The starting design is a 70-residue minibinder that rests its first and third helices on the strands and loops of the sporulation and cell division protein SsgA.

Target: MSVVEQYARAHIVSDAVIPEDAAVPVMLRYDPDADPRSVRVALPGPHEWTVARSLLEQGLRAPTAGGDVRVWPCGRVQAVVEFHSAQGVSVVQFESKALLRFLRRTYMATAPVSH

Starting design: GLKLEEDRALFRSMLAALRAMIAAGNATDEEFEAELRKRMEGVTEIEAQYMALFFKHLFKMAKERRRRQQ

The binder's Phe11 and Phe54 cover a largely nonpolar patch around the target's Val80, while its Asp7, Glu45 and Glu47 hold the target loop carrying Gly75 and Arg76. All structures and binding effects here, however plausible, are computed rather than measured.

Does swapping binder Leu4 to Met, Arg8 to His, Glu47 to Ser and Tyr50 to Phe weaken binding? Yes, greatly, by prediction. The binder shifts, losing Arg8's salt bridge to target Glu95 and Glu47's backbone hydrogen bond to target Gly75. No single swap can be blamed.

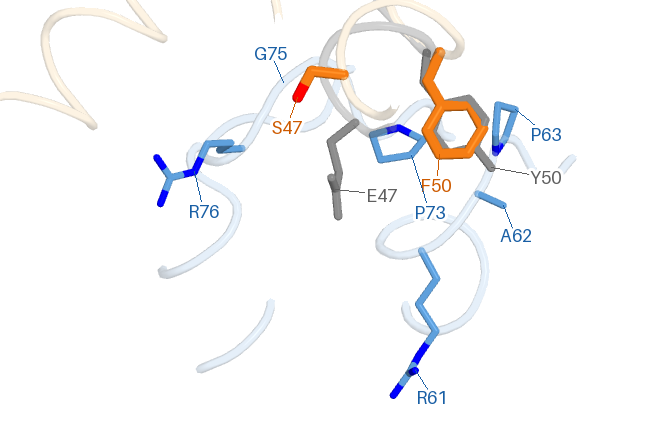
Tyr50 to Phe and Glu47 to Ser, old side chains gray and new orange, with target Pro63, Pro73 and Gly75 in blue. In every panel, a dashed line is a polar contact in that particular model; only those that persist from model to model count as bonds in the text.

Would Arg8 to Asn make binding weaker or stronger? Stronger, the prediction says, and this becomes the running best. Asn8 gives up the bridge to target Glu95, but binder Arg19 gains contacts with target Val13, Glu20 and Asp21, so the benefit may be indirect.

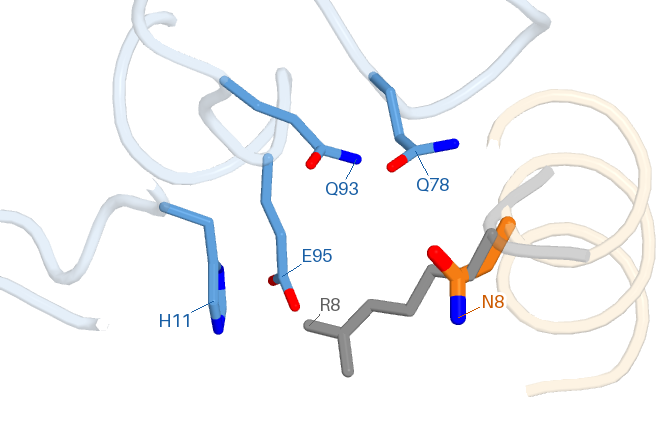
Arg8 to Asn beside target Gln78, Gln93 and Glu95.

Do Leu4 to Ile and Phe11 to Ile leave binding intact? No, predicted binding suffers. Ile4 still meets target Val77, but Ile11 loses target Val13 and Val80, suggesting that a short, branched side chain cannot fill the ring's space.

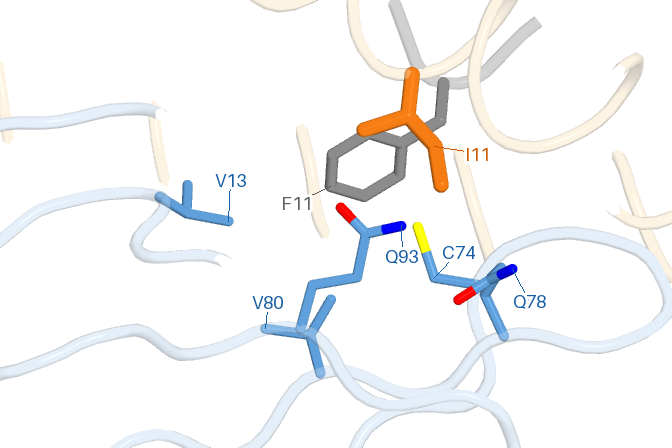
Phe11 to Ile among target Val13, Cys74 and Val80.

Does a design with Leu4 to Arg, Phe11 to His, Leu15 to Asn and His57 to Val bind less well? Yes, it is predicted to be far weaker. It cannot be placed reliably on the target, so contacts offer no explanation, though making three nonpolar positions polar is a plausible cause.

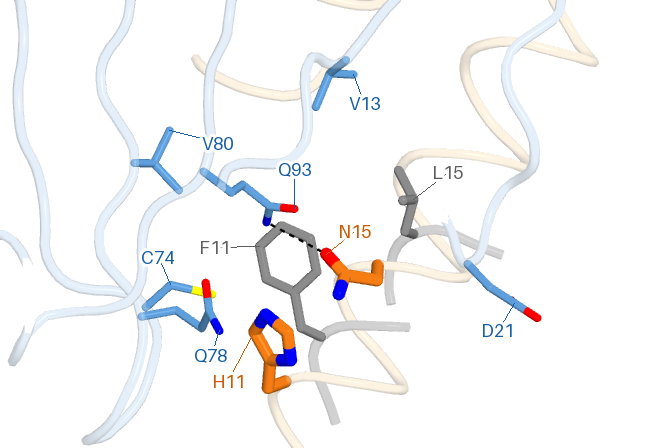
Phe11 to His and Leu15 to Asn with target Val13, Asp21 and Val80.

Would Lys3 to Ser with Leu4 to Asp loosen binding or tighten it? Computed binding tightens, and both swaps carry forward. Ser3 removes a positive charge beside the target's Arg76, and Asp4 forms a salt bridge with that arginine. Together they seem to replace repulsion with attraction.

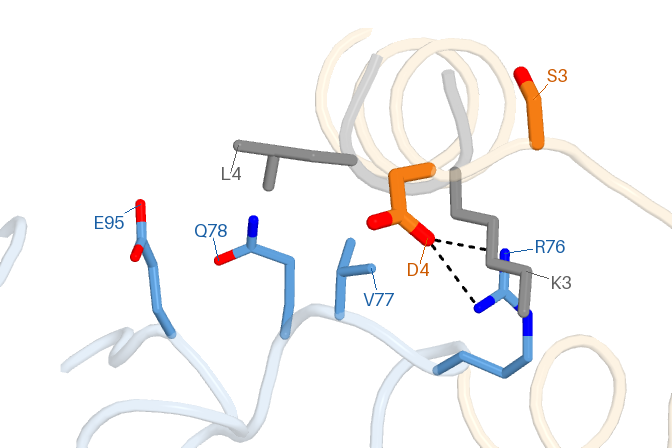
Lys3 to Ser and Leu4 to Asp near target Arg76 and Val77.

Does returning Asn8 to Arg preserve binding? Yes, the prediction is essentially unchanged, and Asn8 stays. A hydrogen bond to target Gln78 gives way to packing on target Val77 and a bridge to Glu95. In this background, the trade appears even.

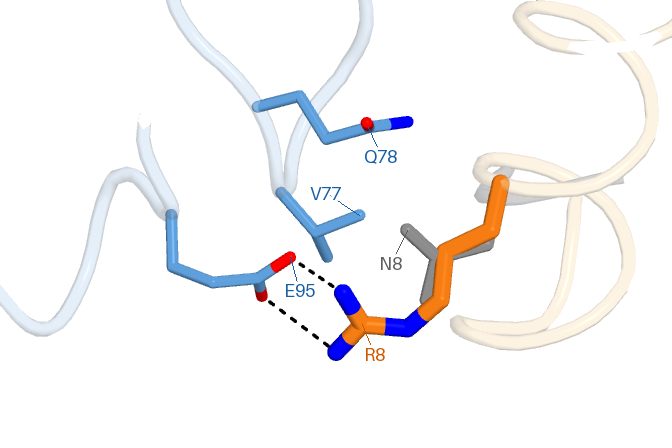
Asn8 to Arg with target Val77, Gln78 and Glu95.

Do Glu45 to Trp and Met61 to Arg weaken the running best? Yes, expected binding falls. Arg61 reaches target Val89, but target Arg76 loses its salt bridges to binder Glu45 and Asp4. Tryptophan's packing against that arginine is probably a poor substitute for charge.

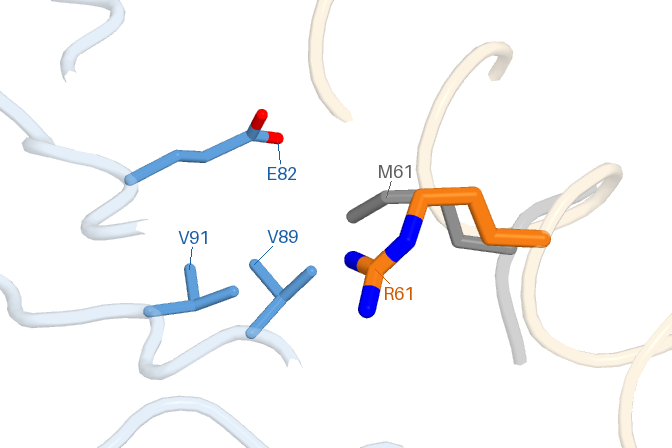
Met61 to Arg near target Glu82, Val89 and Val91.

Would Leu18 to Trp give weaker or stronger binding? Neither, by prediction, so the swap is set aside. Leucine had no stable contact, whereas the larger ring reaches target Ser14 and Asp15. Meanwhile binder Leu58 and Arg65 lose contacts on that loop, perhaps cancelling the gain.

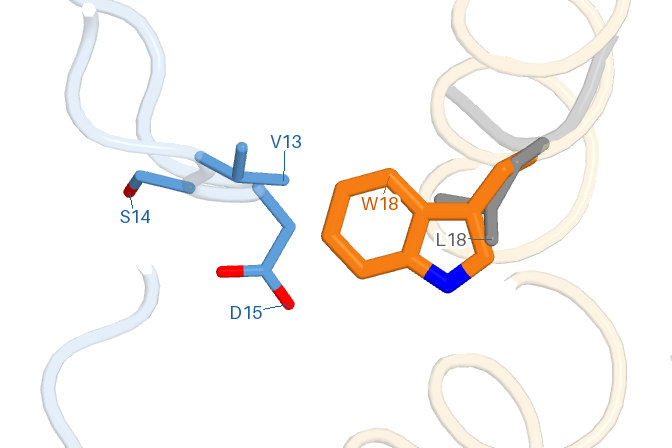
Leu18 to Trp beside target Val13, Ser14 and Asp15.

Does binding withstand Asp4 to Ala, Arg19 to His, Phe54 to Tyr and Arg65 to Lys? No, it is modelled as weaker. Tyr54 adds a hydrogen bond to target Glu82, but the salt bridges from Asp4 to target Arg76 and from Arg19 to target Glu20 and Asp21 disappear, which may outweigh it.

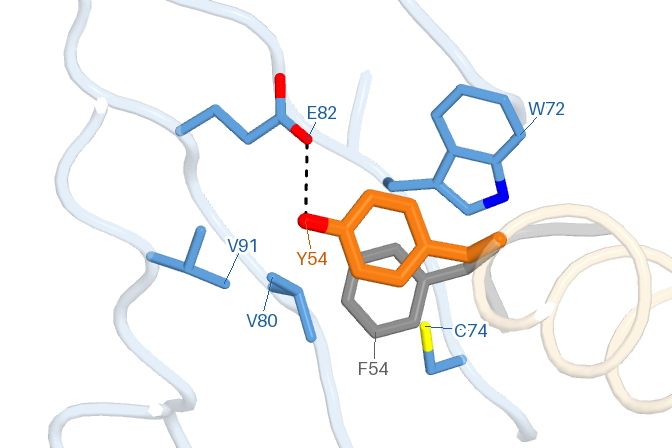
Phe54 to Tyr among target Trp72, Val80 and Glu82.

Does the Met61 to Leu design bind less well? No, it is expected to bind about equally, and methionine stays. Both side chains only graze the target near its Glu82, so little seems to be at stake.

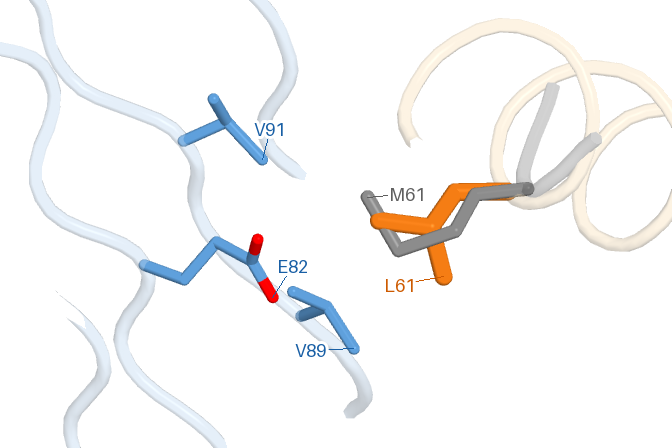
Met61 to Leu near target Glu82, Val89 and Val91.

Would Asp4 to Thr, Asn8 to Asp, Phe11 to Asn and Leu58 to Tyr weaken or strengthen binding? The prediction is far weaker. Thr4 loses the bridge to target Arg76, and Asn11 makes hydrogen bonds but leaves target Val80. Asp8 keeps the bond to target Gln78 and Tyr58 packs more broadly, apparently without compensating.

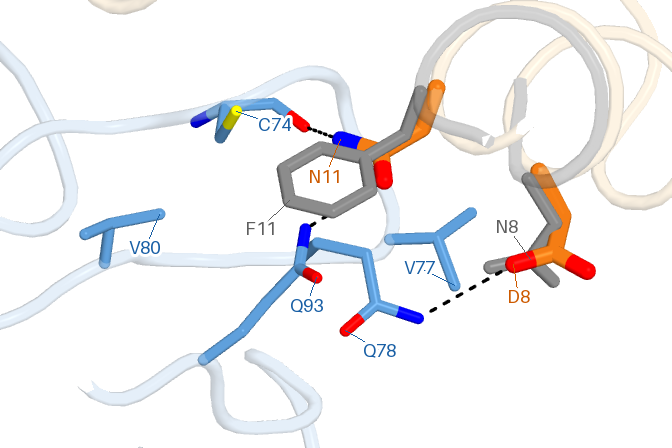
Phe11 to Asn and Asn8 to Asp with target Cys74, Gln78 and Val80.

Do Leu2 to Arg, Tyr50 to Trp, His57 to Arg and Lys60 to Arg leave binding intact? No, computed binding drops sharply. Arg2 sits near target Arg76, and Arg57, despite bridging to target Glu82, nears target Arg70. Trp50 extends to target Arg61, while binder Glu47 loses its hold on target Gly75. Repulsion and crowding may both contribute.

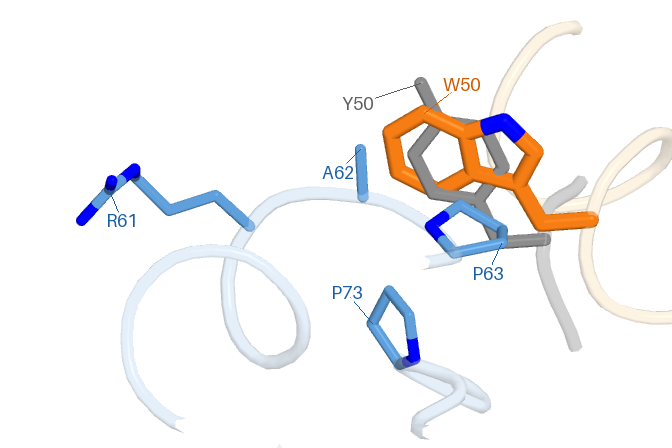
Tyr50 to Trp beside target Arg61, Pro63 and Pro73.

Does Leu53 to Glu reduce binding? No, the prediction is about level, and leucine stays. Either residue merely brushes target Trp72, so this rim position apparently tolerates a charge.

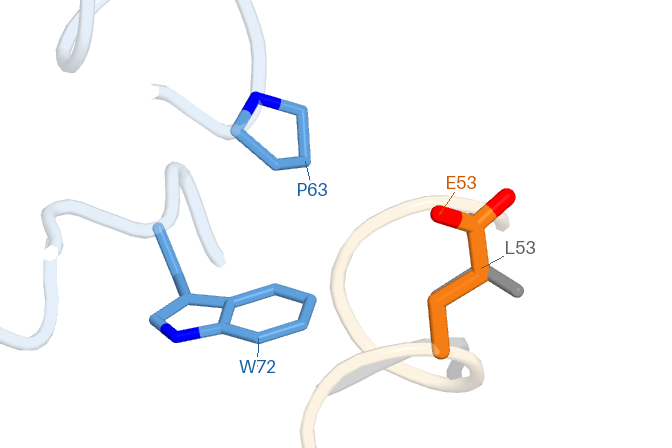
Leu53 to Glu near target Pro63 and Trp72.

Would a design with Phe11 to Met, Ala48 to Thr, Tyr50 to Phe and Phe54 to Trp bind more weakly or more strongly? More weakly, as modelled. Positions 48 and 50 keep their contacts, and Trp54 gains a hydrogen bond to target Glu82. However, Met11 loses target Val80 and binder Arg19 loses its bridge to target Asp21, either of which could matter.

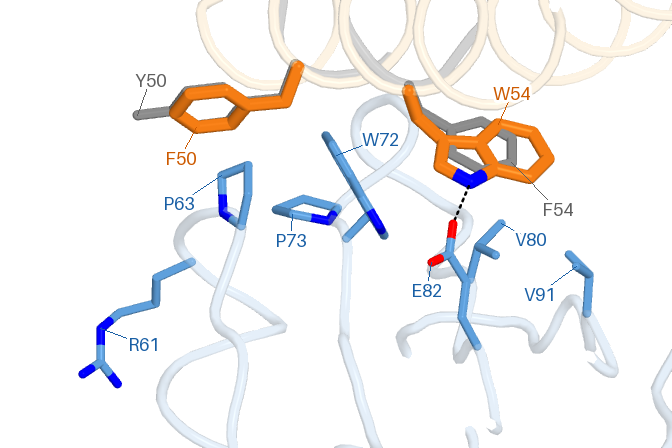
Phe54 to Trp and Tyr50 to Phe with target Pro63, Trp72 and Glu82.

Is binding preserved with Asp7 to Pro and Glu45 to Trp? No, the predicted loss is large. Proline cannot make Asp7's side-chain hydrogen bond to the backbone of target Arg76 and may distort the helix. That arginine also loses its bridges to binder Asp4 and Glu45.

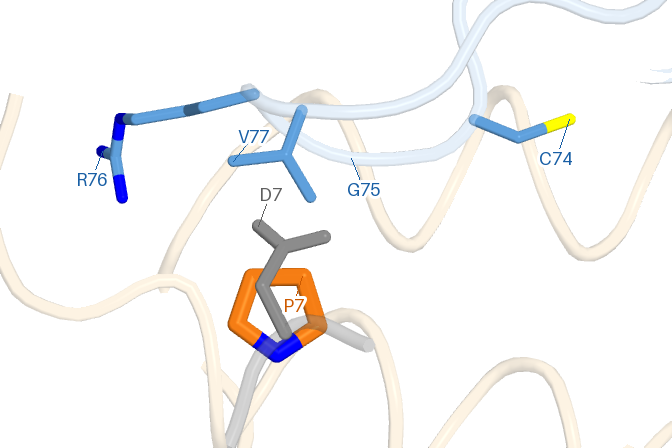
Asp7 to Pro beside target Gly75, Arg76 and Val77.

Do Asp4 to Trp, Asn8 to Phe, Met51 to Ile and Arg65 to Thr weaken binding? Yes, by a wide computed margin. The binder shifts, and although the new rings find packing, Asp4's bridge to target Arg76 and Arg65's hydrogen bonds to target Ser14 and Asp15 vanish. Bulk seems unable to replace these polar links.

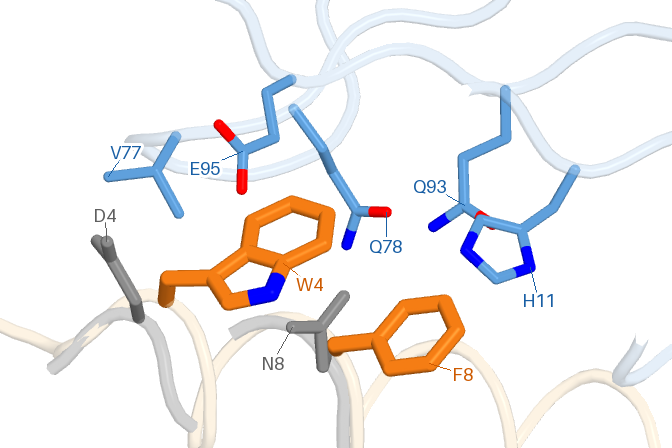
Asp4 to Trp and Asn8 to Phe near target Val77, Gln93 and Glu95, with the old binder laid onto the new pose.

Would Asn8 to Arg, Leu18 to Trp, Glu47 to Tyr and Ala62 to Thr make binding weaker or stronger? Stronger, by prediction, and all four carry forward. Tyr47 keeps the backbone bond to target Gly75 and adds packing on target Arg61 and Pro73. Arg8 bridges to target Glu95, while Trp18 and Thr62 newly meet target Asp15. Since Arg8 and Trp18 were each neutral alone, the gain probably comes from the other swaps or the combination.

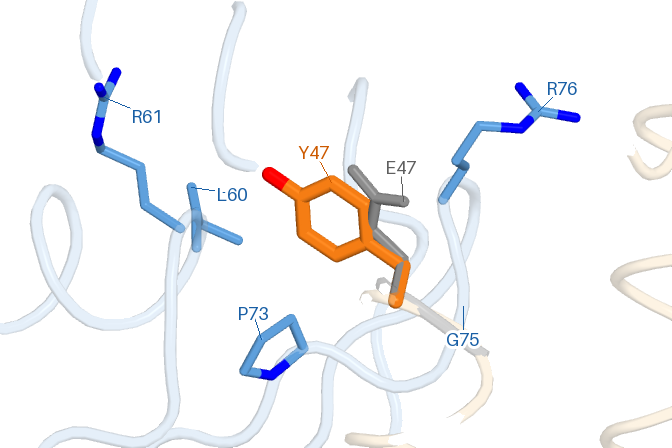
Glu47 to Tyr among target Arg61, Pro73 and Gly75.

Does Leu53 to Val leave binding intact? Yes, predicted binding hardly moves, and the running best stands. Valine, like leucine, only skims target Trp72.

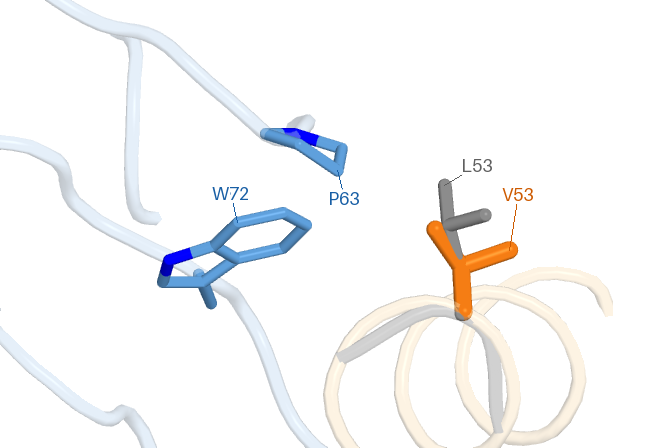
Leu53 to Val near target Pro63 and Trp72.

The best design overall is predicted to bind far better than the start. It carries Lys3 to Ser, Leu4 to Asp, Leu18 to Trp, Glu47 to Tyr and Ala62 to Thr, with position 8 back at arginine.

Final design: GLSDEEDRALFRSMLAAWRAMIAAGNATDEEFEAELRKRMEGVTEIYAQYMALFFKHLFKMTKERRRRQQ

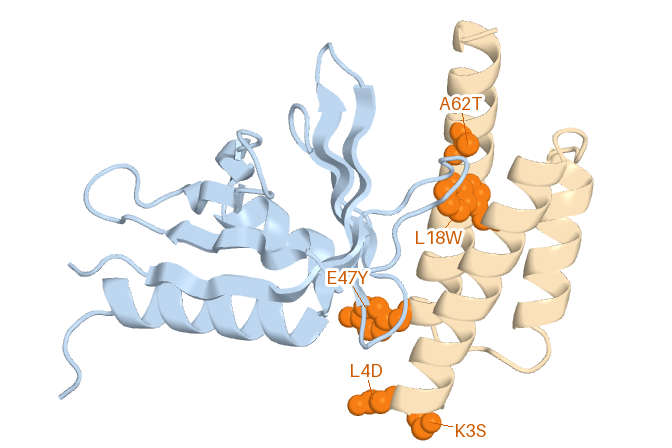
The final complex, with the target pale blue, the binder pale orange and side chains that differ from the start as orange spheres.

The predictions favor a binder that surrounds the target's Arg76 loop with acidic side chains at positions 4, 7 and 45, and keeps a backbone hydrogen bond from position 47 to target Gly75. They favor an aromatic core, with binder Phe11 and Phe54 over target Val80, Tyr47 and Tyr50 around target Pro73, and His57 against target Trp72 and Glu82. Every design that replaces Phe11 fares worse, though always alongside other swaps. Along the target's acidic stretch from Asp15 to Asp21, the favored design offers arginines at 19, 65 and 66, with packing from Trp18 and Thr62. Binder position 53 is tolerant, and position 8 accepts Asn or Arg depending on its background. The predictions argue against positive charge beside target Arg76, smaller or polar residues at binder position 11, proline at position 7, and trading the salt bridges to target Arg76 for bulk.